Scientist: The target is a polyketide cyclase from Hymenobacteraceae.

Target sequence: MPTLEDSILIQAPPEELFWLSQDYTKRLDWDKYLRAAYLKHGIHKAGKGVEAYCESQKGIGMTVRYVSFNPPQQVAMEMTKGPWVFKKFSGSWRFKEVANGQTRVFFRYNFQAKAGAIGHLLMNPFLKWLLMTDIKNRLRYFKEAAEQQ

Starting minibinder sequence: DVVEFVKSFSVAQEELLALLSKGPSPEAYEIIQLAAFIIRFILENYLADAKDPESLKAKARLEDFLKRFQDLYDKYFNN

Predicted structure:
């Protein structure tokens, strides 16, 4: 099951960054890759078991559920509904304070392509490239937003 | 970068086309459809507005691969 991760150094404390990353009322302000983002079922605050919906600028949507929620260090979510190419998909944030007011933010995807054994040889490189591009852009947008506050 | 991805993808696709040309199979059906899907996705989302020489080259290469996979599909599965 392929794993993709990148990190970025942000000049802000981990508590501030954790709650910025999980505040869906602000998500569209900084995440320029998305055109829709909200917590489902009228829920206003992120937490374990809560579902969220995100939709890219291209109209590609995904529903995830929080499977861990450990402020200010870590949060993880898994796909419950999304693009047909994924059999499984999950994402996580980690926040490691490296100096006072300075945090290394990690973002990770794990995925399993919906394909036969041979089909994975074709899908995995494509999905790795696509998702890695997404990780790098999301971290950059997040850094820009966090450091402008 | 899409241009760099297309370079490595193209090497893999030449090898894949050679293997698939040995005849139809259930595996060939899946592989041809997945390859076509990937190529269309890249063309539509990353190369639709290509203007620079390297991006135009990548686009042309993917369009050639798409035609070759479609020709194999037609040969094997559209009678």
């Amino acid at each position: 099951m392929p794993t993709l991760e990148d990190s970025i150094l942000i000049q802000a404390p981990p508590e501030e960054l954790f709650w910025l990353s999980q505040d869906y009322t602000k998500r569209l302000d900084w995440d320029k890759y998305l055109r829709a983002a909200y917590l489902k079922h009228g829920i206003h605050k992120a937490g374990k078991g809560v579902e969220a919906y995100c939709e890219s600028q291209k109209g590609i949507g995904m529903t995830v559920r929080y499977v861990s929620f450990n402020p200010p260090q870590q949060v993880a979510m898994e796909m419950t509904k999304g693009p047909w190419v994924f059999k499984k998909f999950s994402g996580s944030w980690r926040f490691k304070e490296v100096a006072n007011g300075q945090t290394r933010v990690f973002f990770r995807y794990n995925f399993q392509a919906k394909a036969g054994a041979i089909g994975h040889l074709l899908m995995n490189p494509f999905l790795k490239w696509l998702l890695m591009t997404d990780i790098k852009n999301r971290l950059r947008y997040f850094k820009e937003a966090a450091e402008q506050q | 970068d899409v241009v760099e991805f297309v370079k490595s993808f193209s090497v893999a696709q030449e090898e894949l086309l050679a293997l698939l040309s040995k005849g139809p199979s259930p595996e060939a059906y899946e592989i041809i459809q997945l390859a076509a899907f990937i190529i269309r996705f890249i063309l539509e989302n990353y190369l639709a507005d290509a203007k620079d020489p390297e991006s135009l080259k990548a686009k042309a290469r993917l369009e050639d691969f798409l035609k070759r996979f479609q020709d194999l599909y037609d040969k094997y599965f559209n009678n």

Colleague: Every structure and binding outcome discussed here comes from computational prediction, not from measurement.

Scientist: The first trial is Phe37Met, on the binder's second helix, where the phenylalanine rests against target loop residues Trp84 and Val85. What happens?

Colleague: The variant is predicted to bind worse, so the starting design remains the baseline. Methionine keeps target Trp84 and trades Val85 for Met123, while binder Leu34 loses its own contact with Trp84. Thinner packing against that loop may be the cost in this setting.

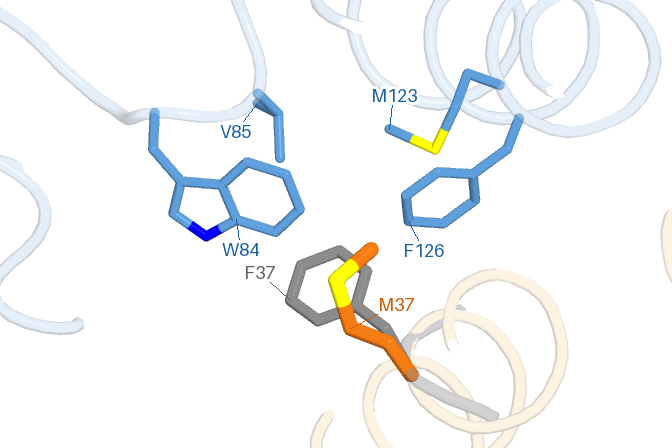
Phe37Met, with the old side chain in gray, the new one in orange, and target Trp84, Val85, Met123 and Phe126 in blue. Only one of the repeated predictions is pictured each time, with dashes for its possible hydrogen bonds; some don't hold up in repeat predictions, and the text doesn't count them.

Scientist: What about Ile31Ala with Leu34Ile? Both are on the second helix, where Ile31 touches target Ile118, and Leu34 touches target Trp84 and Met123.

Colleague: This pair is predicted to bind better and becomes the baseline. Ala31 only grazes target Ile118 and Leu122, while Ile34 fits against Gly119, Leu122 and Met123. Binder Glu30 adds a hydrogen bond to the target's Gly119 backbone, and binder Phe37 takes over from Ile38 in touching target Met123. A smaller side chain beside a differently branched one may let the helices sit more snugly, though neither substitution can be credited alone.

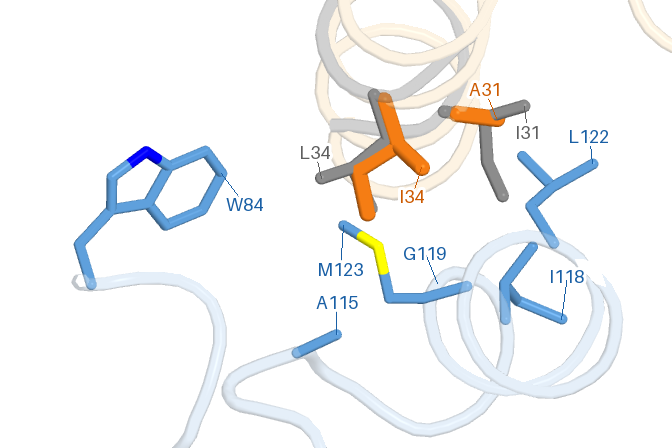
Ile31Ala and Leu34Ile near target Trp84, Ile118, Gly119, Leu122 and Met123.

Scientist: Ala12, on the binder's first helix, has no consistent contact with the target. What does Ala12Asn do?

Colleague: It is predicted to bind about as well, and the baseline stays. Asparagine finds no lasting partner either, which probably explains why the added polar group matters so little.

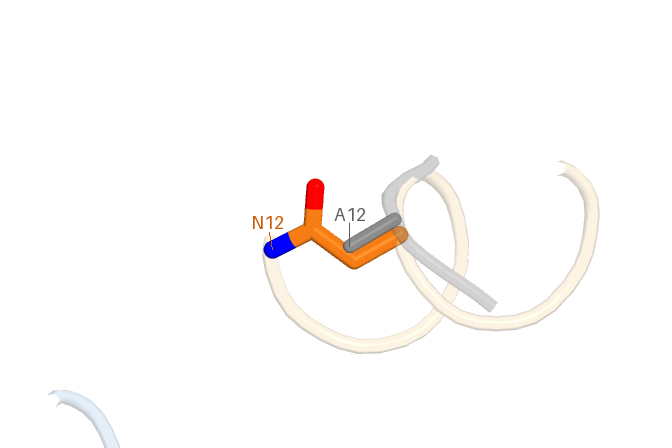
Ala12Asn, with no target residue close enough to be drawn.

Scientist: Next is Glu30Asp with Phe41Gly. Glu30 hydrogen-bonds to the target backbone at Gly116 and Gly119, and Phe41, further along the second helix, lies against target Phe126 and Leu130.

Colleague: That design is predicted to bind far worse and is dropped. No reliable bound arrangement emerges, so there are no new contacts to describe. Aspartate may be too short to reach the backbone, while glycine removes a large nonpolar surface and tends to destabilize helices. Either could be responsible.

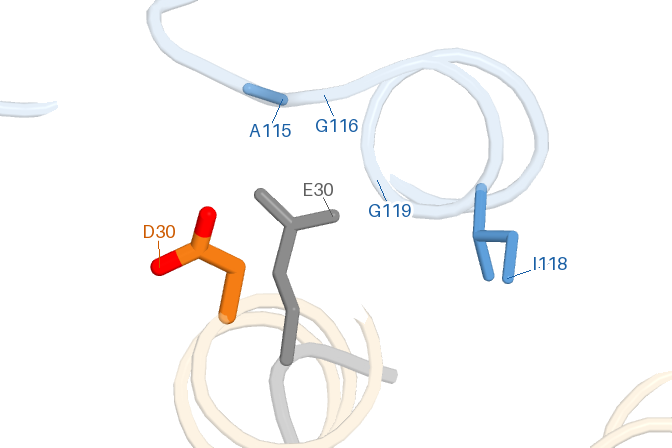
Glu30Asp near target Ala115, Gly116, Ile118 and Gly119.

Scientist: How do Ile34Tyr and Phe37Gln fare together? Ile34 meets target Gly119, Leu122 and Met123, and Phe37 meets target Trp84, Val85 and Met123.

Colleague: The variant is predicted to bind far worse, so neither is kept. Tyr34 hydrogen-bonds to the target's Lys114 backbone and touches Ala115, Gly119 and Met123, while Gln37 retains only target Trp84. The new hydrogen bond may not repay the cost of placing polar groups on a greasy patch.

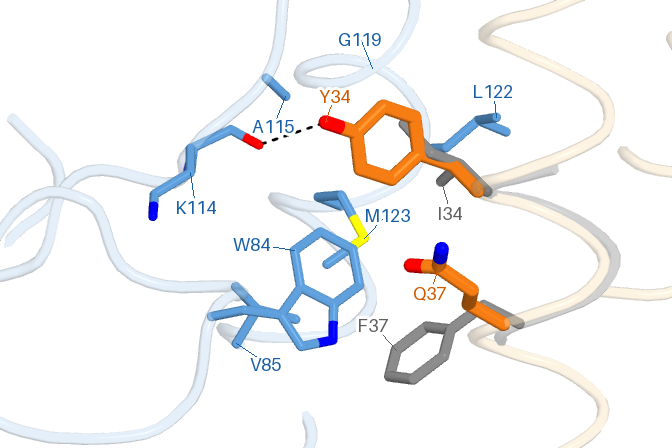
Ile34Tyr and Phe37Gln among target Trp84, Val85, Lys114, Gly119 and Met123.

Scientist: And Phe5Met with Glu30Val? Phe5, on the first helix, sits against target Phe126 and Trp129, while Glu30 makes its two hydrogen bonds to the target backbone.

Colleague: This combination is predicted to bind far worse, and the baseline stands. The binder cannot be placed with confidence. Valine's side chain cannot hydrogen-bond, and methionine offers no ring to the target's aromatic residues, so both substitutions plausibly contribute.

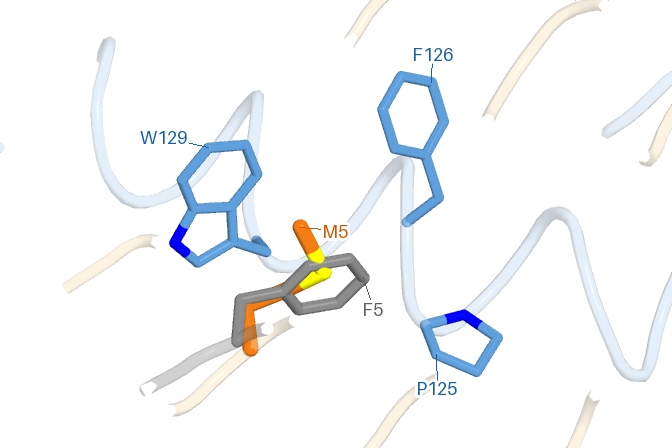
Phe5Met beside target Pro125, Phe126 and Trp129.

Scientist: Val2Ile alters a first-helix contact with target Trp129. It comes with Ile34Leu, which restores leucine where isoleucine touches target Gly119, Leu122 and Met123. What follows?

Colleague: The pair is predicted to bind far worse and is set aside. Ile2 still touches target Trp129, while Leu34 meets Trp84, Ala115 and Met123. Binder Glu27 loses target Ile118, binder Glu30 loses its bond to Gly119, and binder Phe37 loses Met123. This suggests that isoleucine at 34 seats the second helix better, although the substitution at 2 may share the blame.

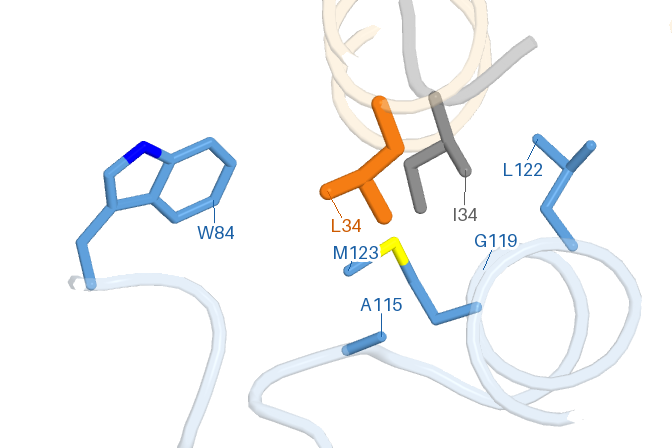
Ile34Leu among target Trp84, Ala115, Gly119, Leu122 and Met123.

Scientist: What about Phe41Ile alone, replacing the ring that touches target Phe126 and Leu130?

Colleague: It is predicted to bind worse, so Phe41 stays. Isoleucine reaches target Phe126 but not Leu130. Being nonpolar is apparently not enough, and the side chain may need to span both residues.

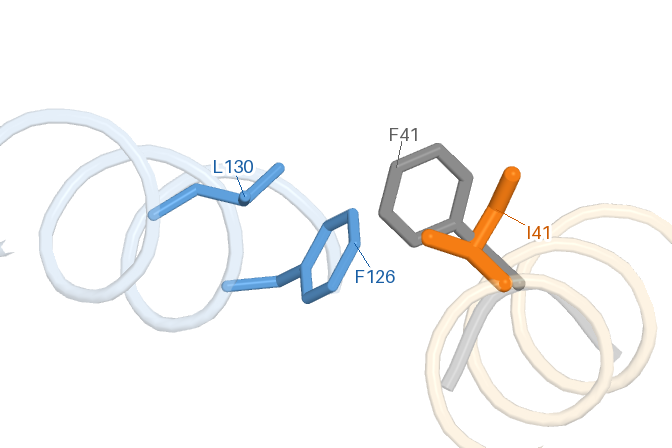
Phe41Ile beside target Phe126 and Leu130.

Scientist: Val2Asp puts a charge where valine leans on target Trp129. How does that compare?

Colleague: With aspartate, the design is predicted to bind worse, and valine is retained. Asp2 still lies against target Trp129 and even hydrogen-bonds to it. Stripping water from a charged group may cost more than that bond returns.

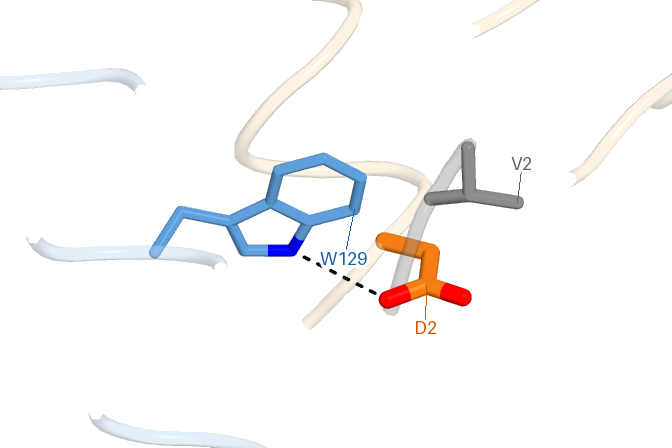
Val2Asp beside target Trp129.

Scientist: Ile42, on the binder's second helix, touches target Phe126. What does Ile42Ala change?

Colleague: The variant is predicted to bind about the same, so the baseline keeps isoleucine. The binder shifts, bringing Ala42 against target Trp129. Binder Ser8, Phe9 and Val11 gain target Pro125, Leu122 and Leu121, respectively, while binder Leu16, Glu27 and Glu30 each give up an interaction. The gains along the first helix may offset the losses.

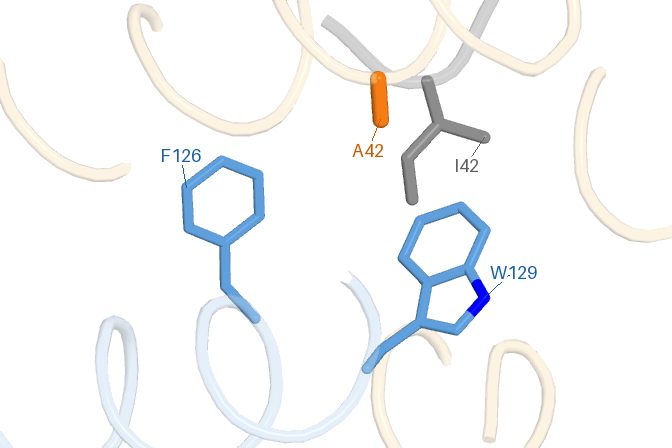
Ile42Ala near target Phe126 and Trp129.

Scientist: Now Phe37Met comes on the baseline carrying Ala31 and Ile34. Here the phenylalanine touches target Trp84, Val85 and Met123. What is the outcome?

Colleague: This time it is predicted to bind better, and Met37 joins the baseline. Methionine rests on target Trp84 and Met123. Binder Phe9 gains target Leu122 and Pro125, and binder Gln13 also reaches Leu122, although binder Ile34 lets go of that leucine and Glu30 loses its bond to target Gly119. Methionine has the same partners as in the first trial, so the difference probably lies in its surroundings. With Ala31 and Ile34 present, its flexibility may help the first helix settle onto the target.

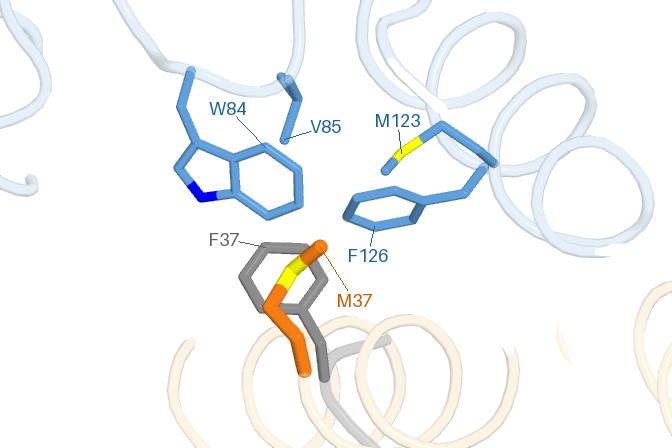
Phe37Met near target Trp84, Val85, Met123 and Phe126.

Scientist: Ile38 sits midway along the binder's second helix, against target Leu122, Met123 and Phe126. How does Ile38Tyr do?

Colleague: It is predicted to bind far worse and is discarded. The prediction gives no dependable complex. A long ring with a polar tip is probably a poor fit for the nonpolar space between those three side chains.

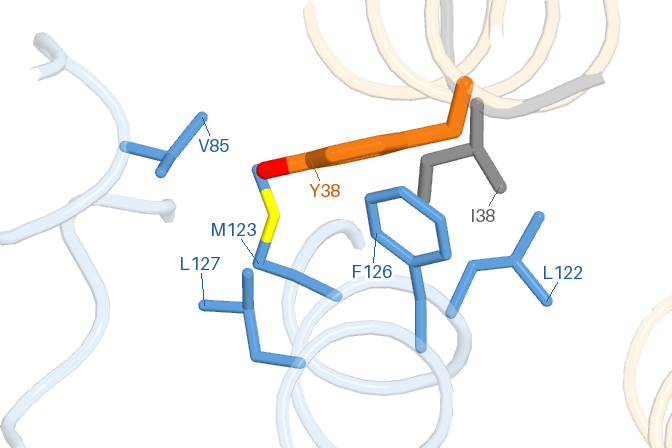
Ile38Tyr laid onto the earlier design's pose, near target Val85, Leu122, Met123, Phe126 and Leu127.

Scientist: Take Phe41Met with Ile42Phe. Both original residues touch target Phe126, and Phe41 also reaches target Leu130.

Colleague: Together they give a design predicted to bind far worse, so neither carries forward. Met41 misses target Leu130, as isoleucine does at that position. Phe42 touches target Phe126 and Trp129, while binder Val2 and Phe5 both lose that tryptophan. The new ring may crowd out the first helix, though its effect cannot be separated from the loss at 41.

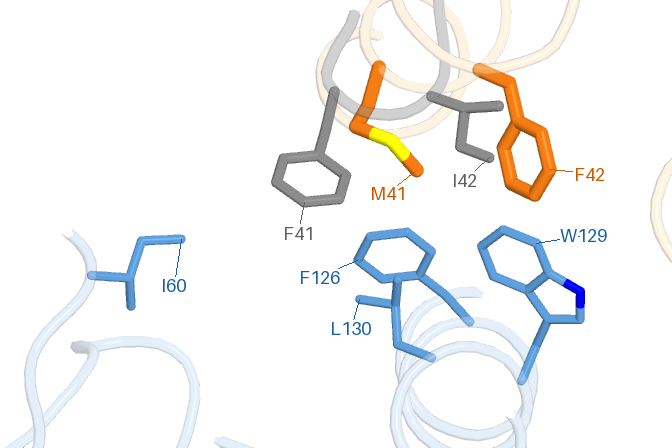
Phe41Met and Ile42Phe near target Ile60, Phe126, Trp129 and Leu130.

Scientist: Glu27Lys and Tyr46Phe lie at opposite ends of the second helix. Glu27 touches target Ile118, and Tyr46 touches target Trp129 and Leu130. What happens?

Colleague: The variant is predicted to bind far worse, leaving the baseline unchanged. Both new residues keep those partners, so the local contacts don't explain the result. Further away, binder Phe5 and Phe9 lose target Pro125, and Phe9 also loses Leu122. The reversed charge, the missing hydroxyl or both might alter how the binder sits.

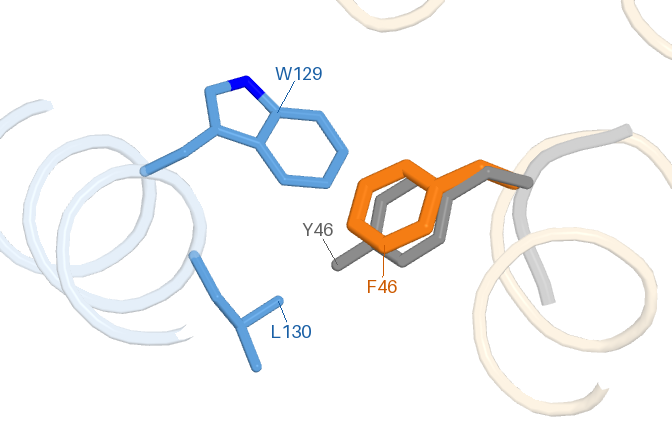
Tyr46Phe beside target Trp129 and Leu130.

Scientist: What about Glu27Thr with Tyr46Met, at those same contacts with target Ile118, Trp129 and Leu130?

Colleague: This pair is also predicted to bind far worse and is not kept. No convincing placement is found. Threonine is less suited to helices than glutamate, and methionine lacks tyrosine's flat face, but either explanation is tentative.

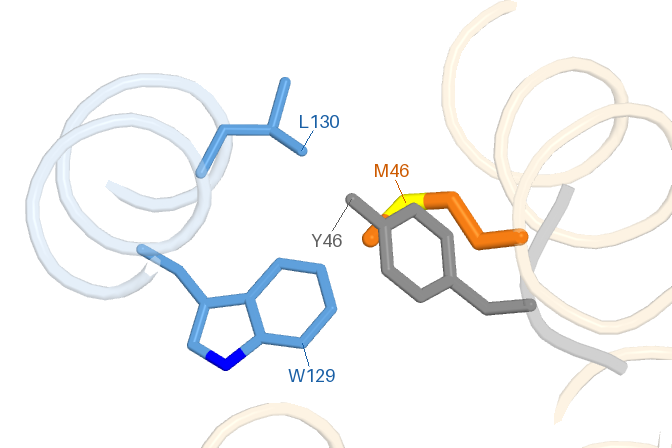
Tyr46Met near target Trp129 and Leu130.

Scientist: On the binder's first helix, Phe9 now covers target Leu122 and Pro125. How does Phe9Glu fare?

Colleague: It is predicted to bind far worse, so the ring stays. Glutamate only brushes target Pro125, and binder Gln13 loses target Leu122 as well. A charged side chain is probably a poor cover for this nonpolar stretch of the target helix.

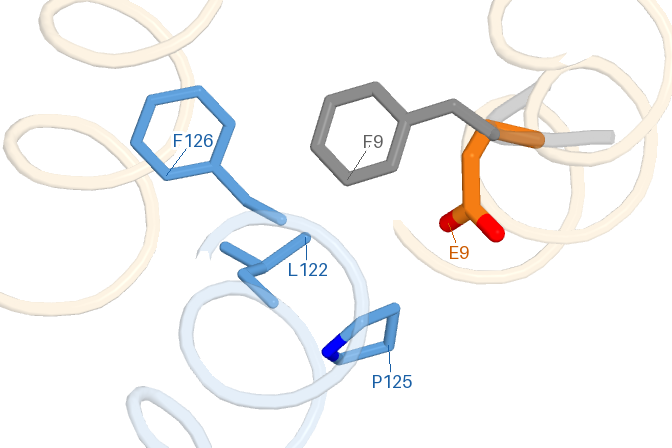
Phe9Glu beside target Leu122, Pro125 and Phe126.

Scientist: And Asp1Leu with Tyr46Ile? Asp1, at the binder's tip, only skims target Trp129, while Tyr46 lies against target Trp129 and Leu130.

Colleague: The resulting design is predicted to bind far worse and is dropped. Leu1 still makes only glancing contact, and Ile46 keeps target Trp129 but loses Leu130. Binder Phe5 and Phe9 also lose some packing. The shorter reach at 46 is a plausible cause, though this trial doesn't isolate it.

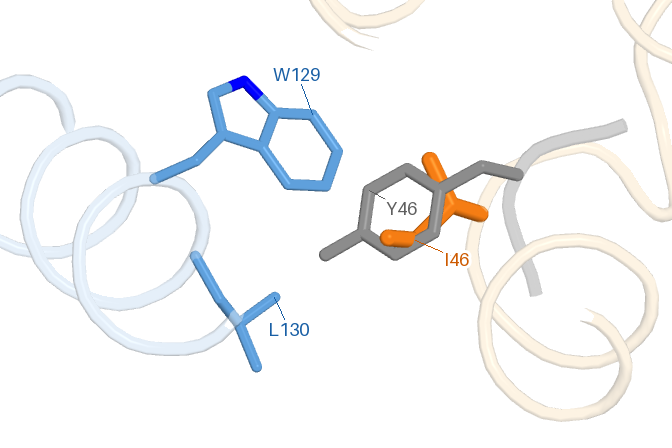
Tyr46Ile beside target Trp129 and Leu130.

Scientist: Consider Phe5Tyr with Ala35Lys. Phe5 contacts target Pro125, Phe126 and Trp129, and Ala35, on the second helix, just reaches target Leu122.

Colleague: That variant is predicted to bind far worse, and the baseline holds. Its position on the target is too uncertain to give contacts. The added hydroxyl and the long, charged lysine could each be hard to accommodate among nonpolar side chains.

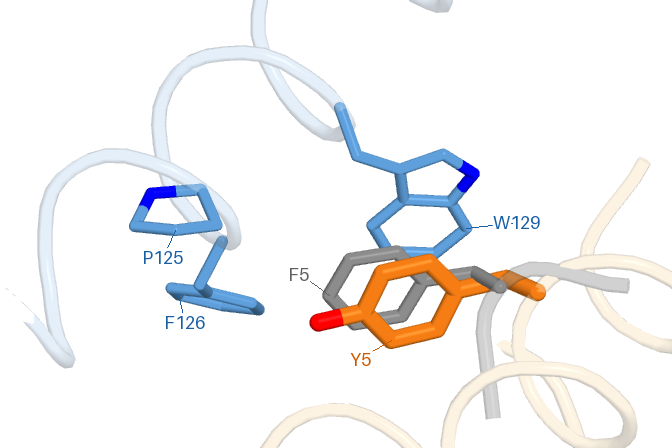
Phe5Tyr near target Pro125, Phe126 and Trp129.

Scientist: What does Glu30Ile do alone? In this baseline, the glutamate hydrogen-bonds to the target backbone at Gly116.

Colleague: It is predicted to bind far worse, so Glu30 remains. Isoleucine makes no lasting contact, and binder Val2, Phe9 and Gln13 lose target Trp129, Pro125 and Leu122, respectively. The glutamate may help position the whole binder, which would also fit the paired trials with aspartate or valine here.

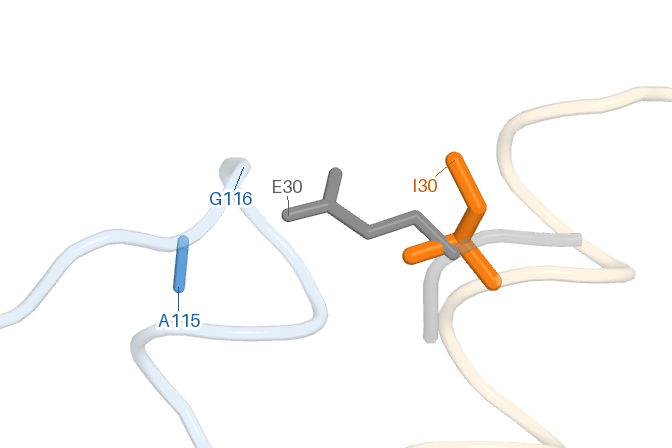
Glu30Ile near target Ala115 and Gly116.

Scientist: Which design is best overall?

Colleague: The one carrying Ile31Ala, Leu34Ile and Phe37Met. It is predicted to bind far better than the starting design, and its interface is modelled with confidence.

Final sequence: DVVEFVKSFSVAQEELLALLSKGPSPEAYEAIQIAAMIIRFILENYLADAKDPESLKAKARLEDFLKRFQDLYDKYFNN

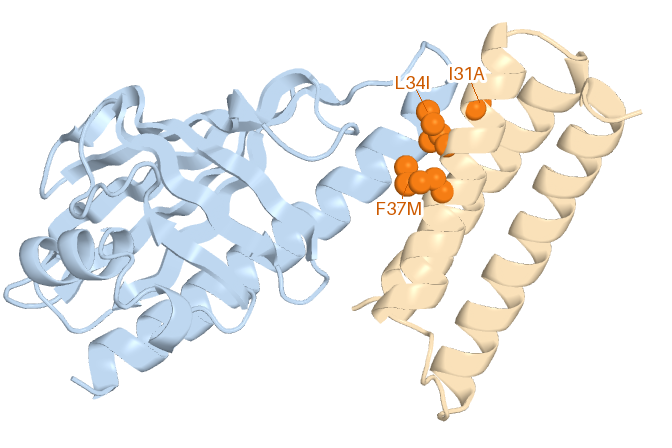
The whole final complex, with the target in pale blue, the binder in pale orange and the side chains that differ from the start as orange spheres.

Scientist: So what does this target want from a binder?

Colleague: The predictions favor a closely fitted, mostly nonpolar face over the target's helical stretch from Ile118 to Leu130 and the loop residue Trp84. On the binder, they favor phenylalanine at 9, over target Leu122 and Pro125, and at 41, spanning target Phe126 and Leu130. Binder Phe5 and Tyr46 also appear to suit the area around target Trp129, though that evidence comes from paired substitutions. Beside that tryptophan, valine is preferred to aspartate at binder position 2.

Along the binder's second helix, the favored set is a small Ala31, branched Ile34 and Ile38, and a flexible Met37, which helps with Ala31 and Ile34 present but hurts in the starting design. Binder Glu30 supplies the main polar link, to the target backbone at Gly116. Binder position 12 tolerates asparagine and 42 tolerates alanine, without gain.

The predictions argue against acidic residues at binder positions 2 and 9, a bulky tyrosine at 38, removing the ring at 41, and a nonpolar residue at 30. They also suggest that an extra hydrogen bond is a poor trade when it brings polar groups onto this target's greasy surface.